The target is a WbuC-family cupin fold metalloprotein from Chitinivibrio alkaliphilus.

Target sequence: MSMNDIFPKGIHPALEERLLRDSRNSHRRRSHYEIHDSLQDSTQRFLNIMQRDSYIPPHTHTSPGAWELFTLCRGAAEVLLFFDETSTISQRISLRSQRMPYFCEIPAGIAHSVYAQEDDTILLEIKPGPYTPKTRADQCAWAPSEESPQAKKFLQWLKTATIGDSY

Starting nanobody, numbered sequentially along the chain: QVQLVESGGGLVQAGGSLRLSCAASGSTFGLISTGWYRQAPGKQRELVATIYPAGFPMYADSVKGRFTISRDNAKNTVYLQMNSLKPEDTAVYYCRHLQVVDDEKVPYWGQGTQVTVSS

Predicted complex (target, then binder):
């Protein structure tokens, strides 16, 4: 009997261990688990499993109505909003399991990033589908790309900067 | 291509109020945000407030609690209500739309409107 094919869908211990291991071994220091069955699904929903050193570059969702909802399943994370098209931090939202605000929904067009405050952090992310690839319009040119030699230094800045700081 | 026209600037005594308007004509397709910037003589242009199509606003710390940005989608107009004005708010105020054109973020600027706050 395979317990890996839970129906209805959910996380079981062996799957969680695999996802955590994959995120630790990934070059990006994170892994995804897609809950939706297809990129054509009208609602994309996935787990984002992150280590503390995983860097997600600041970005926007520029398609009309392209909101994104975050909530914590395990660990702790910080969601940062940026003031317009600058590196100036406008808001920091701390997400922890079973603690307010419970979730954070980012409206379309707002530049944002998220980082894990603890290793082995699991986020649930929900956004409209169908999937579309990122374009240059979704990039924040003021932030280092994930492959940049500046990425580690920038991530450290994100973790230590306060509201109103700019890089 | 969009064209932006600011209005509502002028001379006002400290503690007074002004309401700036930014009227858009032409296409606002791909609009990400509308921002108000200001530039005092000899200083860099600085962002004052931004509003997103969903109505979510953001403010610089120097104006938070005194200025309110709002949008009237029917009129394609963004407003900046400026209360409790101080001499240091004296600047040319510029409206900027940020729009997606050919997978690029493209800024469009208005001509600016002068705000002068006397002590």
């Amino acid at each position: 009997m395979s317990m890996n094919d839970i129906f209805p869908k959910g996380i079981h211990p062996a799957l969680e261990e695999r996802l955590l291991r994959d995120s630790r071994n990934s070059h990006r220091r994170r892994s995804h688990y897609e809950i939706h069955d297809s990129l054509q699904d009208s609602t994309q929903r996935f787990l984002n499993i992150m280590q503390r050193d995983s860097y997600i570059p600041p970005h926007t969702h520029t398609s009309p109505g392209a909101w994104e909802l975050f909530t914590l399943c395990r660990g702790a994370a910080e969601v940062l909003l940026f003031f317009d098209e600058t590196s100036t931090i406008s808001q920091r939202i701390s997400l922890r399991s079973q603690r307010m605000p419970y979730f954070c929904e980012i409206p379309a067009g707002i530049a944002h990033s998220v980082y894990a405050q603890e290793d082995d952090t699991i986020l649930l992310e929900i956004k409209p589908g169908p999937y579309t690839p990122k374009t240059r319009a979704d990039q924040c040119a003021w932030a280092p790309s994930e492959e940049s030699p500046q990425a580690k230094k920038f991530l450290q800045w994100l973790k230590t900067a306060t509201i109103g700081d700019s890089y | 291509q969009v064209q932006l026209v600011e209005s509502g600037g002028g001379l006002v005594q400290a503690g007074g109020s002004l309401r700036l308007s930014c009227a858009a004509s032409g296409s606002t397709f791909g609009l990400i945000s509308t921002g108000w910037y200001r530039q005092a003589p000899g200083k860099q242009r600085e962002l004052v407030a931004t509003i997103y199509p969903a109505g979510f606003p953001m403010y610089a710390d120097s104006v938070k609690g005194r200025f309110t940005i709002s949008r009237d989608n029917a009129k394609n107009t963004v407003y900046l209500q400026m209360n409790s004005l101080k001499p240091e708010d004296t600047a040319v105020y510029y409206c900027r739309h940020l729009q997606v054109v050919d997978d690029e973020k493209v800024p469009y600027w208005g001509q600016g409107t002068q705000v002068t706050v006397s002590s």

All structures and outcomes here are computed predictions, and none has been tested experimentally.

## Design 1: M58N

The binder's M58, in CDR2, rests against a hydrophobic patch formed by the target's L81, F83 and I110. Given M58N, binding is expected to diminish, so the starting design remains the parent. Asparagine keeps the F83 contact and hydrogen-bonds to the target's S90, but loses L81 and I110. The new bond probably cannot repay the nonpolar contact that a long, flexible methionine provides.

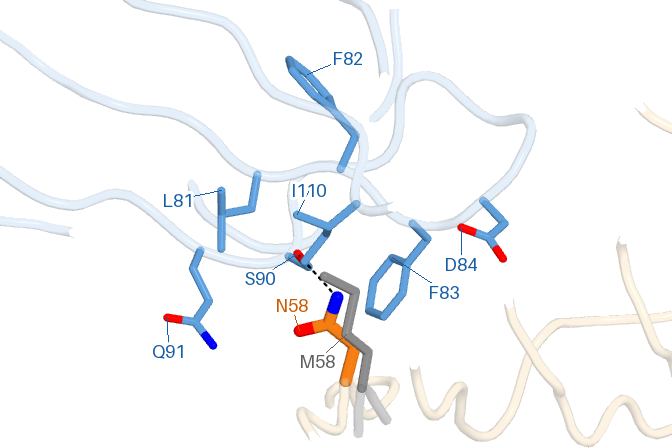
M58N near the target's L81, F83, S90 and I110, with the old side chain gray, the new one orange and target residues blue. Only one of the repeated predictions is pictured each time, with dashes for its possible hydrogen bonds; the text follows the consensus of the predictions, so the two can differ.

## Design 2: T50K+Y59E

In CDR2, T50 lies against the target's D84, and Y59 only grazes its F83. The predicted affinity of T50K+Y59E comes out far behind the parent's.

K50 forms salt bridges with the target's D84 and E85, and the binder's Y37 and R96 also engage E85. However, the binder's S33 loses its hydrogen bond to D84, and L98 and K105 no longer nestle against E85. Lysine may disturb an already well-fitted acidic loop, though E59, still grazing F83, could share the blame.

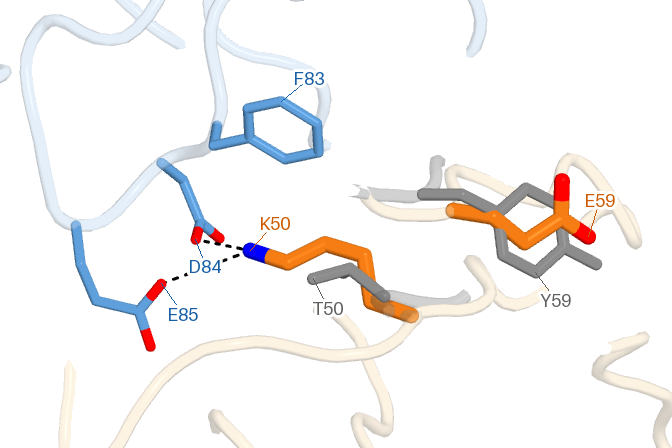
T50K+Y59E with the target's F83, D84 and E85.

## Design 3: F29S

F29, in CDR1, makes no lasting contact with the target. Should F29S be made, recognition is predicted to improve, and this design becomes the parent. Serine makes no lasting contact either, so the interface offers no explanation. An effect on the shape of CDR1 is one possibility.

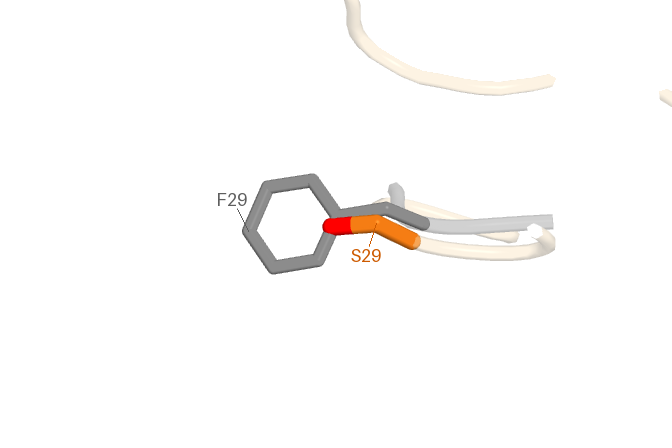
F29S, with no target residue near enough to draw.

## Design 4: T50Y+M58F

In the current parent, T50 just brushes the target's F83 and D84, while M58 contacts its F83, S90 and I110. With T50Y+M58F, the binder is predicted to underperform the parent by a wide margin.

Y50 presses against F83 and D84 and hydrogen-bonds to the D84 backbone, while F58 keeps F83 and I110. Yet the framework residues L47 and A60 lose contact with D84 and F83, respectively, and K105 loses its bond to the target's Q139 backbone. Together, the rings may be too bulky for the binder to sit as before.

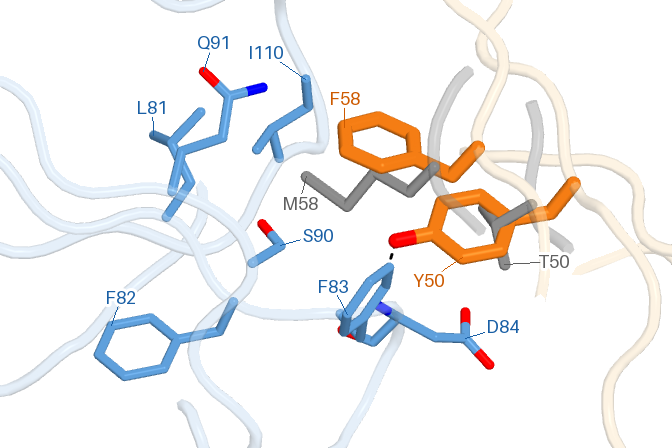
T50Y+M58F near the target's F83, D84, S90 and I110.

## Design 5: F56K+D103W

F56, in CDR2, covers the target's P107 and I110. D103, in CDR3, touches the target's T135 and shares a backbone-to-backbone hydrogen bond with its A137. Given F56K+D103W, expected binding is greatly diminished.

The variant cannot be placed reliably on the target, so its contacts are unknown. Lysine plausibly suits the nonpolar patch poorly, and tryptophan might disturb the backbone pairing, but their effects cannot be separated.

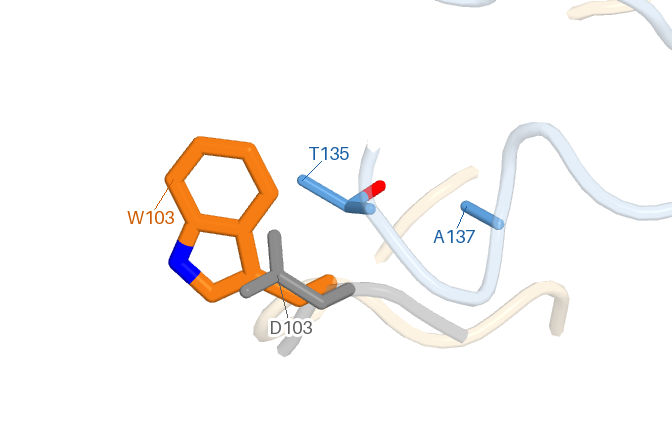
D103W, laid onto the parent's pose, with the target's T135 and A137.

## Design 6: Y52R+L98T

Y52, in CDR2, lies over the target's G109 and I110, and L98, in CDR3, leans on its E85. The modelled affinity of Y52R+L98T falls well short of the parent's.

No dependable binding arrangement emerges. Glycine leaves the target's backbone exposed, and a flat ring may cover it better than a flexible, charged arginine does. Threonine also offers less nonpolar reach than leucine, so either substitution could be responsible.

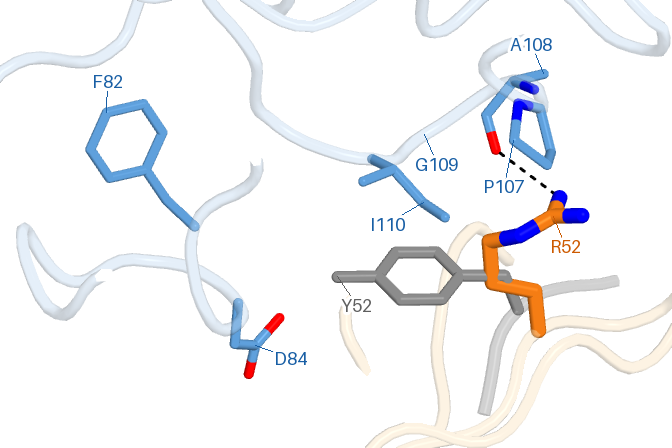
Y52R near the target's D84, G109 and I110.

## Design 7: S33P

S33, in CDR1, hydrogen-bonds to the target's D84. Should S33P be made, predicted recognition deteriorates sharply, and the binder's position on the target becomes uncertain.

This loss belongs to a single substitution. Proline removes the hydroxyl and the backbone NH and also restricts the backbone's shape, so the likely cause is the missing bond, a distorted CDR1, or both.

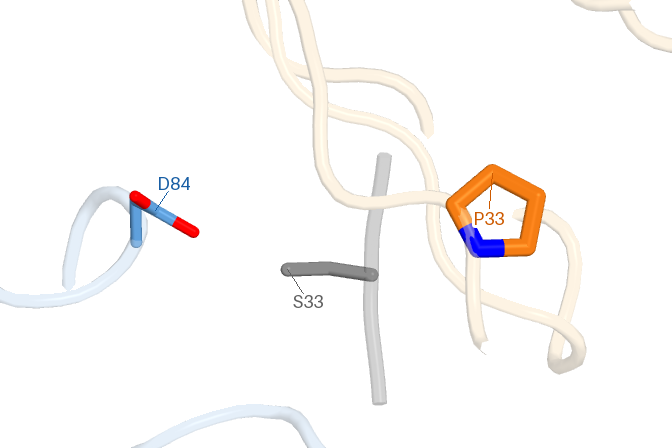
S33P, laid onto the parent's pose, beside the target's D84.

## Design 8: Y52D+D103A

These substitutions replace the ring over the target's G109 and I110 and the CDR3 residue that meets its T135 and A137. Carrying Y52D+D103A, the binder is expected to perform far below the parent.

The prediction settles on no trustworthy complex. Aspartate gives up the ring and would put a negative charge near the target's D84. Alanine could in principle keep the backbone bond to A137, which makes Y52D the likelier cause, though it is not tested alone.

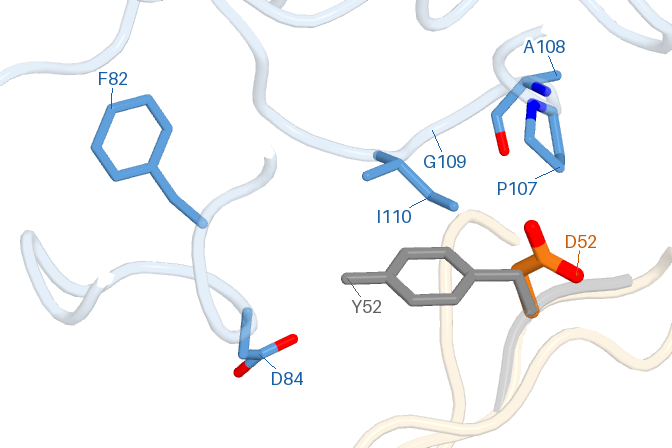
Y52D, laid onto the parent's pose, near the target's D84, G109 and I110.

## Design 9: Y52H+K105Y

Y52 covers the target's G109 and I110. K105, in CDR3, lies along the target's T60, E85 and A137, forming a salt bridge with E85 and hydrogen bonds to T60 and the backbones of A137 and Q139. Given Y52H+K105Y, binding is expected to be much weaker.

No reliable contacts can be read. Tyrosine cannot reproduce lysine's charged tip, which donates hydrogen bonds in several directions, and the smaller, more polar histidine may add to the loss.

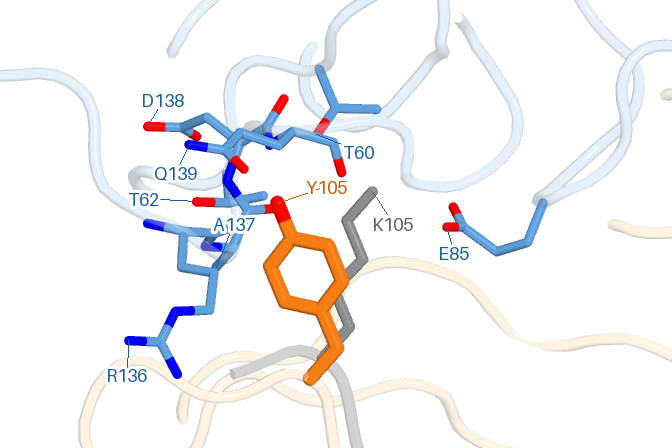
K105Y, laid onto the parent's pose, among the target's T60, E85, A137 and Q139.

## Design 10: A54S+Y59W

Both CDR2 residues sit at the rim of the interface, A54 skimming the target's P107 and Y59 its F83. The predicted affinity of A54S+Y59W comes out ahead, and both substitutions join F29S in the parent.

S54 and W59 make the same faint contacts as before, which leaves the gain unexplained. Either might help shape CDR2.

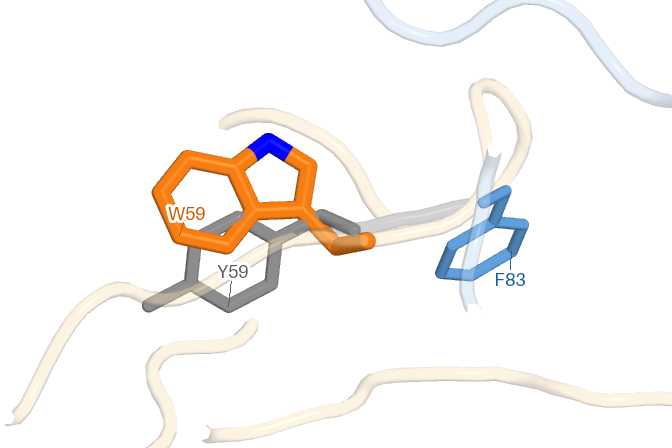
Y59W beside the target's F83.

## Design 11: S33G+L98M

The binder's S33 hydrogen-bonds to the target's D84, and L98 rests on its E85. Should S33G+L98M be made, recognition is expected to deteriorate.

G33 has no persistent target contact, and M98 only brushes E85. The binder's I32 also loses the target's G109, and K105 loses its bond to the Q139 backbone. As with proline, removing the serine hydroxyl probably costs something, but the looser fit of methionine may matter too.

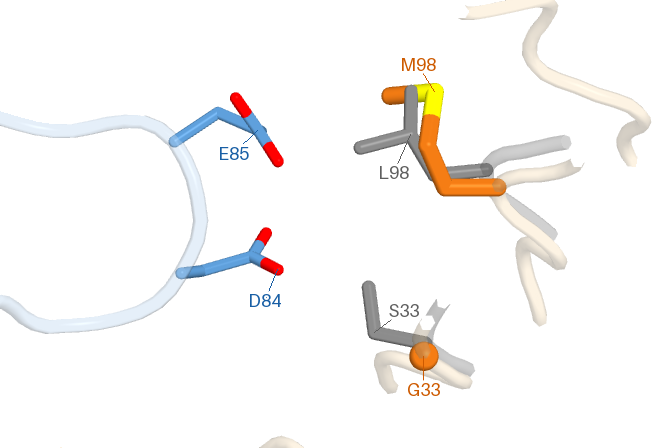
S33G+L98M with the target's D84 and E85.

## Design 12: L98Y+K105N

Both CDR3 residues meet the target's E85, L98 through close contact and K105 through a salt bridge. K105 also bonds to the target's T60, A137 and Q139. With L98Y+K105N, the binder is predicted to underperform the parent badly.

Its placement on the target is unresolved. Asparagine is short and, like tyrosine before it at 105, uncharged, which suggests that lysine's reach and charge matter. The bulkier Y98 could also contribute.

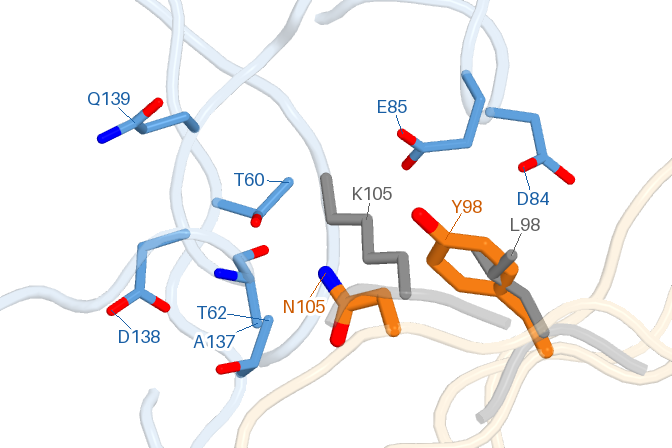
L98Y+K105N, laid onto the parent's pose, near the target's T60, E85, A137 and Q139.

## Design 13: R96A

R96, in CDR3, forms a salt bridge with the target's D84. Given R96A, expected binding is diminished.

Alanine makes no stable target contact. The binder's Y52 and L98 pick up contacts with D84, including a hydrogen bond from Y52, while L47, M58 and A60 lose contacts with the target's D84, F82 and F83, respectively. Neutral neighbours apparently cannot fully replace a positive partner for D84.

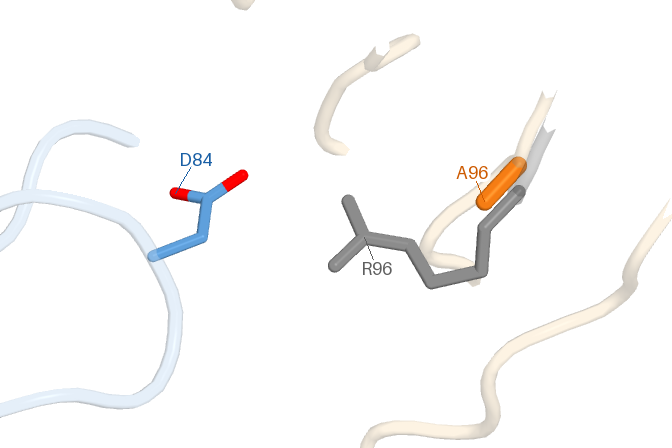
R96A beside the target's D84.

## Design 14: T28L+Q99L

Neither T28 in CDR1 nor Q99 in CDR3 contacts the target consistently. The computed affinity of T28L+Q99L comes out ahead of the parent's, and both substitutions are carried forward.

The leucines also stay clear of the target, so contacts do not account for the result. An indirect effect on the loops is possible, from either substitution or both.

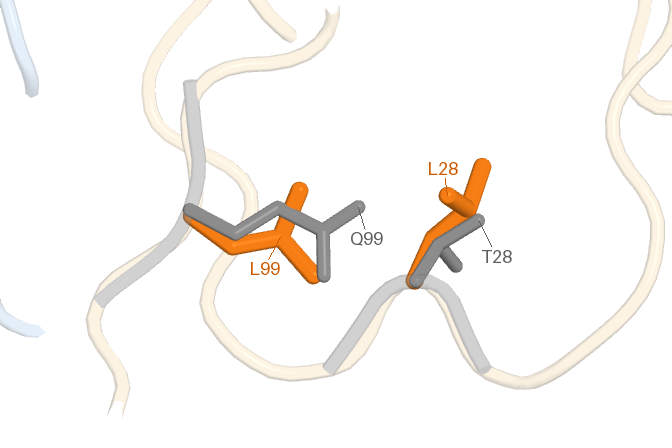
T28L+Q99L, with no target residue near enough to draw.

## Design 15: F56Y+L98P

The binder's F56 sits on the target's P107 and I110, and L98 on its E85. Should F56Y+L98P be made, predicted recognition deteriorates severely.

No credible complex results. Tyrosine adds only a hydroxyl, whereas proline shortens the side chain and constrains the CDR3 backbone. That makes L98P the stronger suspect, without clearing F56Y.

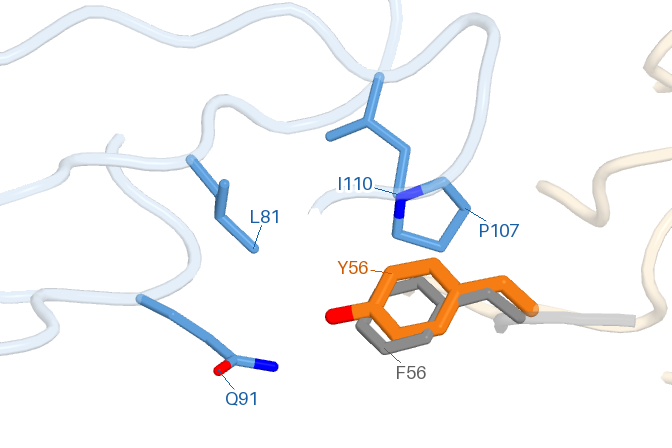
F56Y, laid onto the parent's pose, near the target's L81, P107 and I110.

## Design 16: Y52R+L98W

In this parent, Y52 covers the target's G109 and I110 and also hydrogen-bonds to its D84 backbone, while L98 rests on E85. With Y52R+L98W, the binder is expected to perform much worse than the parent.

R52 keeps G109 and I110 but bonds to the backbone of G109 instead of D84. W98 keeps E85 and hydrogen-bonds to D84, as does the binder's Y37. Meanwhile, the binder's I32 loses G109, L47 loses D84, and T50 loses its hydrogen bond to D84. The larger side chains seem to gain bonds at the expense of the surrounding fit.

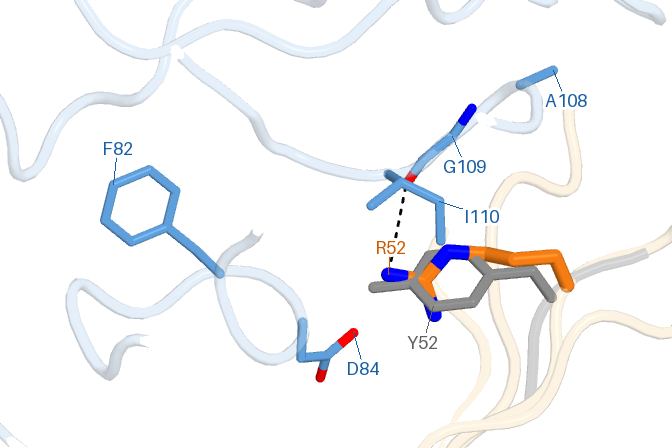
Y52R near the target's D84, G109 and I110.

## The resulting binder

The best design overall is design 14, carrying T28L+F29S+A54S+Y59W+Q99L. Its interface is modelled with confidence, and it is predicted to bind far better than the starting nanobody.

Final sequence: QVQLVESGGGLVQAGGSLRLSCAASGSLSGLISTGWYRQAPGKQRELVATIYPSGFPMWADSVKGRFTISRDNAKNTVYLQMNSLKPEDTAVYYCRHLLVVDDEKVPYWGQGTQVTVSS

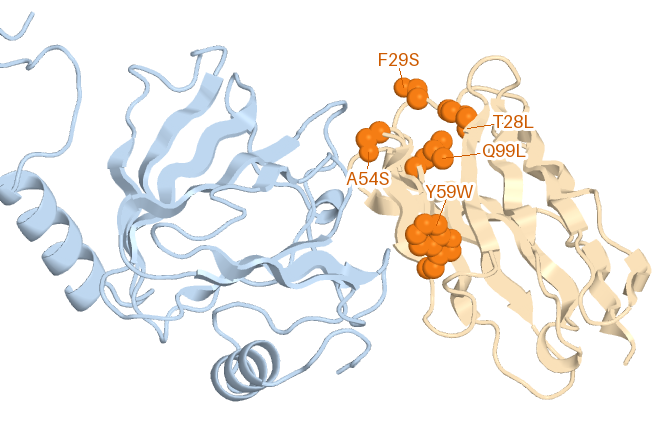
The final complex, with the target pale blue, the binder pale orange and side chains that differ from the start as orange spheres.

## What this target wants

The predictions favor a close, mixed fit around the target's acidic D84 and E85. The binder supplies positive charges at R96 and K105, small hydroxyl side chains at S33 and T50, and leucines at 47 and 98. Further along CDR3, V100 contacts the target's T62 and A137, D103 pairs its backbone with A137, and E104 forms a salt bridge with the target's R136.

Against the target's largely nonpolar F83, P107, G109 and I110, the predictions favor the binder's aromatic Y52 and F56 and flexible M58, flanked by I32 and A60. The support is most direct for S33, M58 and R96, each changed alone. Positions 50, 52, 56, 98, 103 and 105 are changed only in pairs, so their individual needs are less certain.

The predictions argue against proline at 33, a short polar residue at 58, removing the positive charges, and crowding the acidic loop with larger side chains, even ones that add bonds. Every predicted gain comes from positions with little or no target contact, so the favored approach is to preserve the central contacts and vary the residues around them.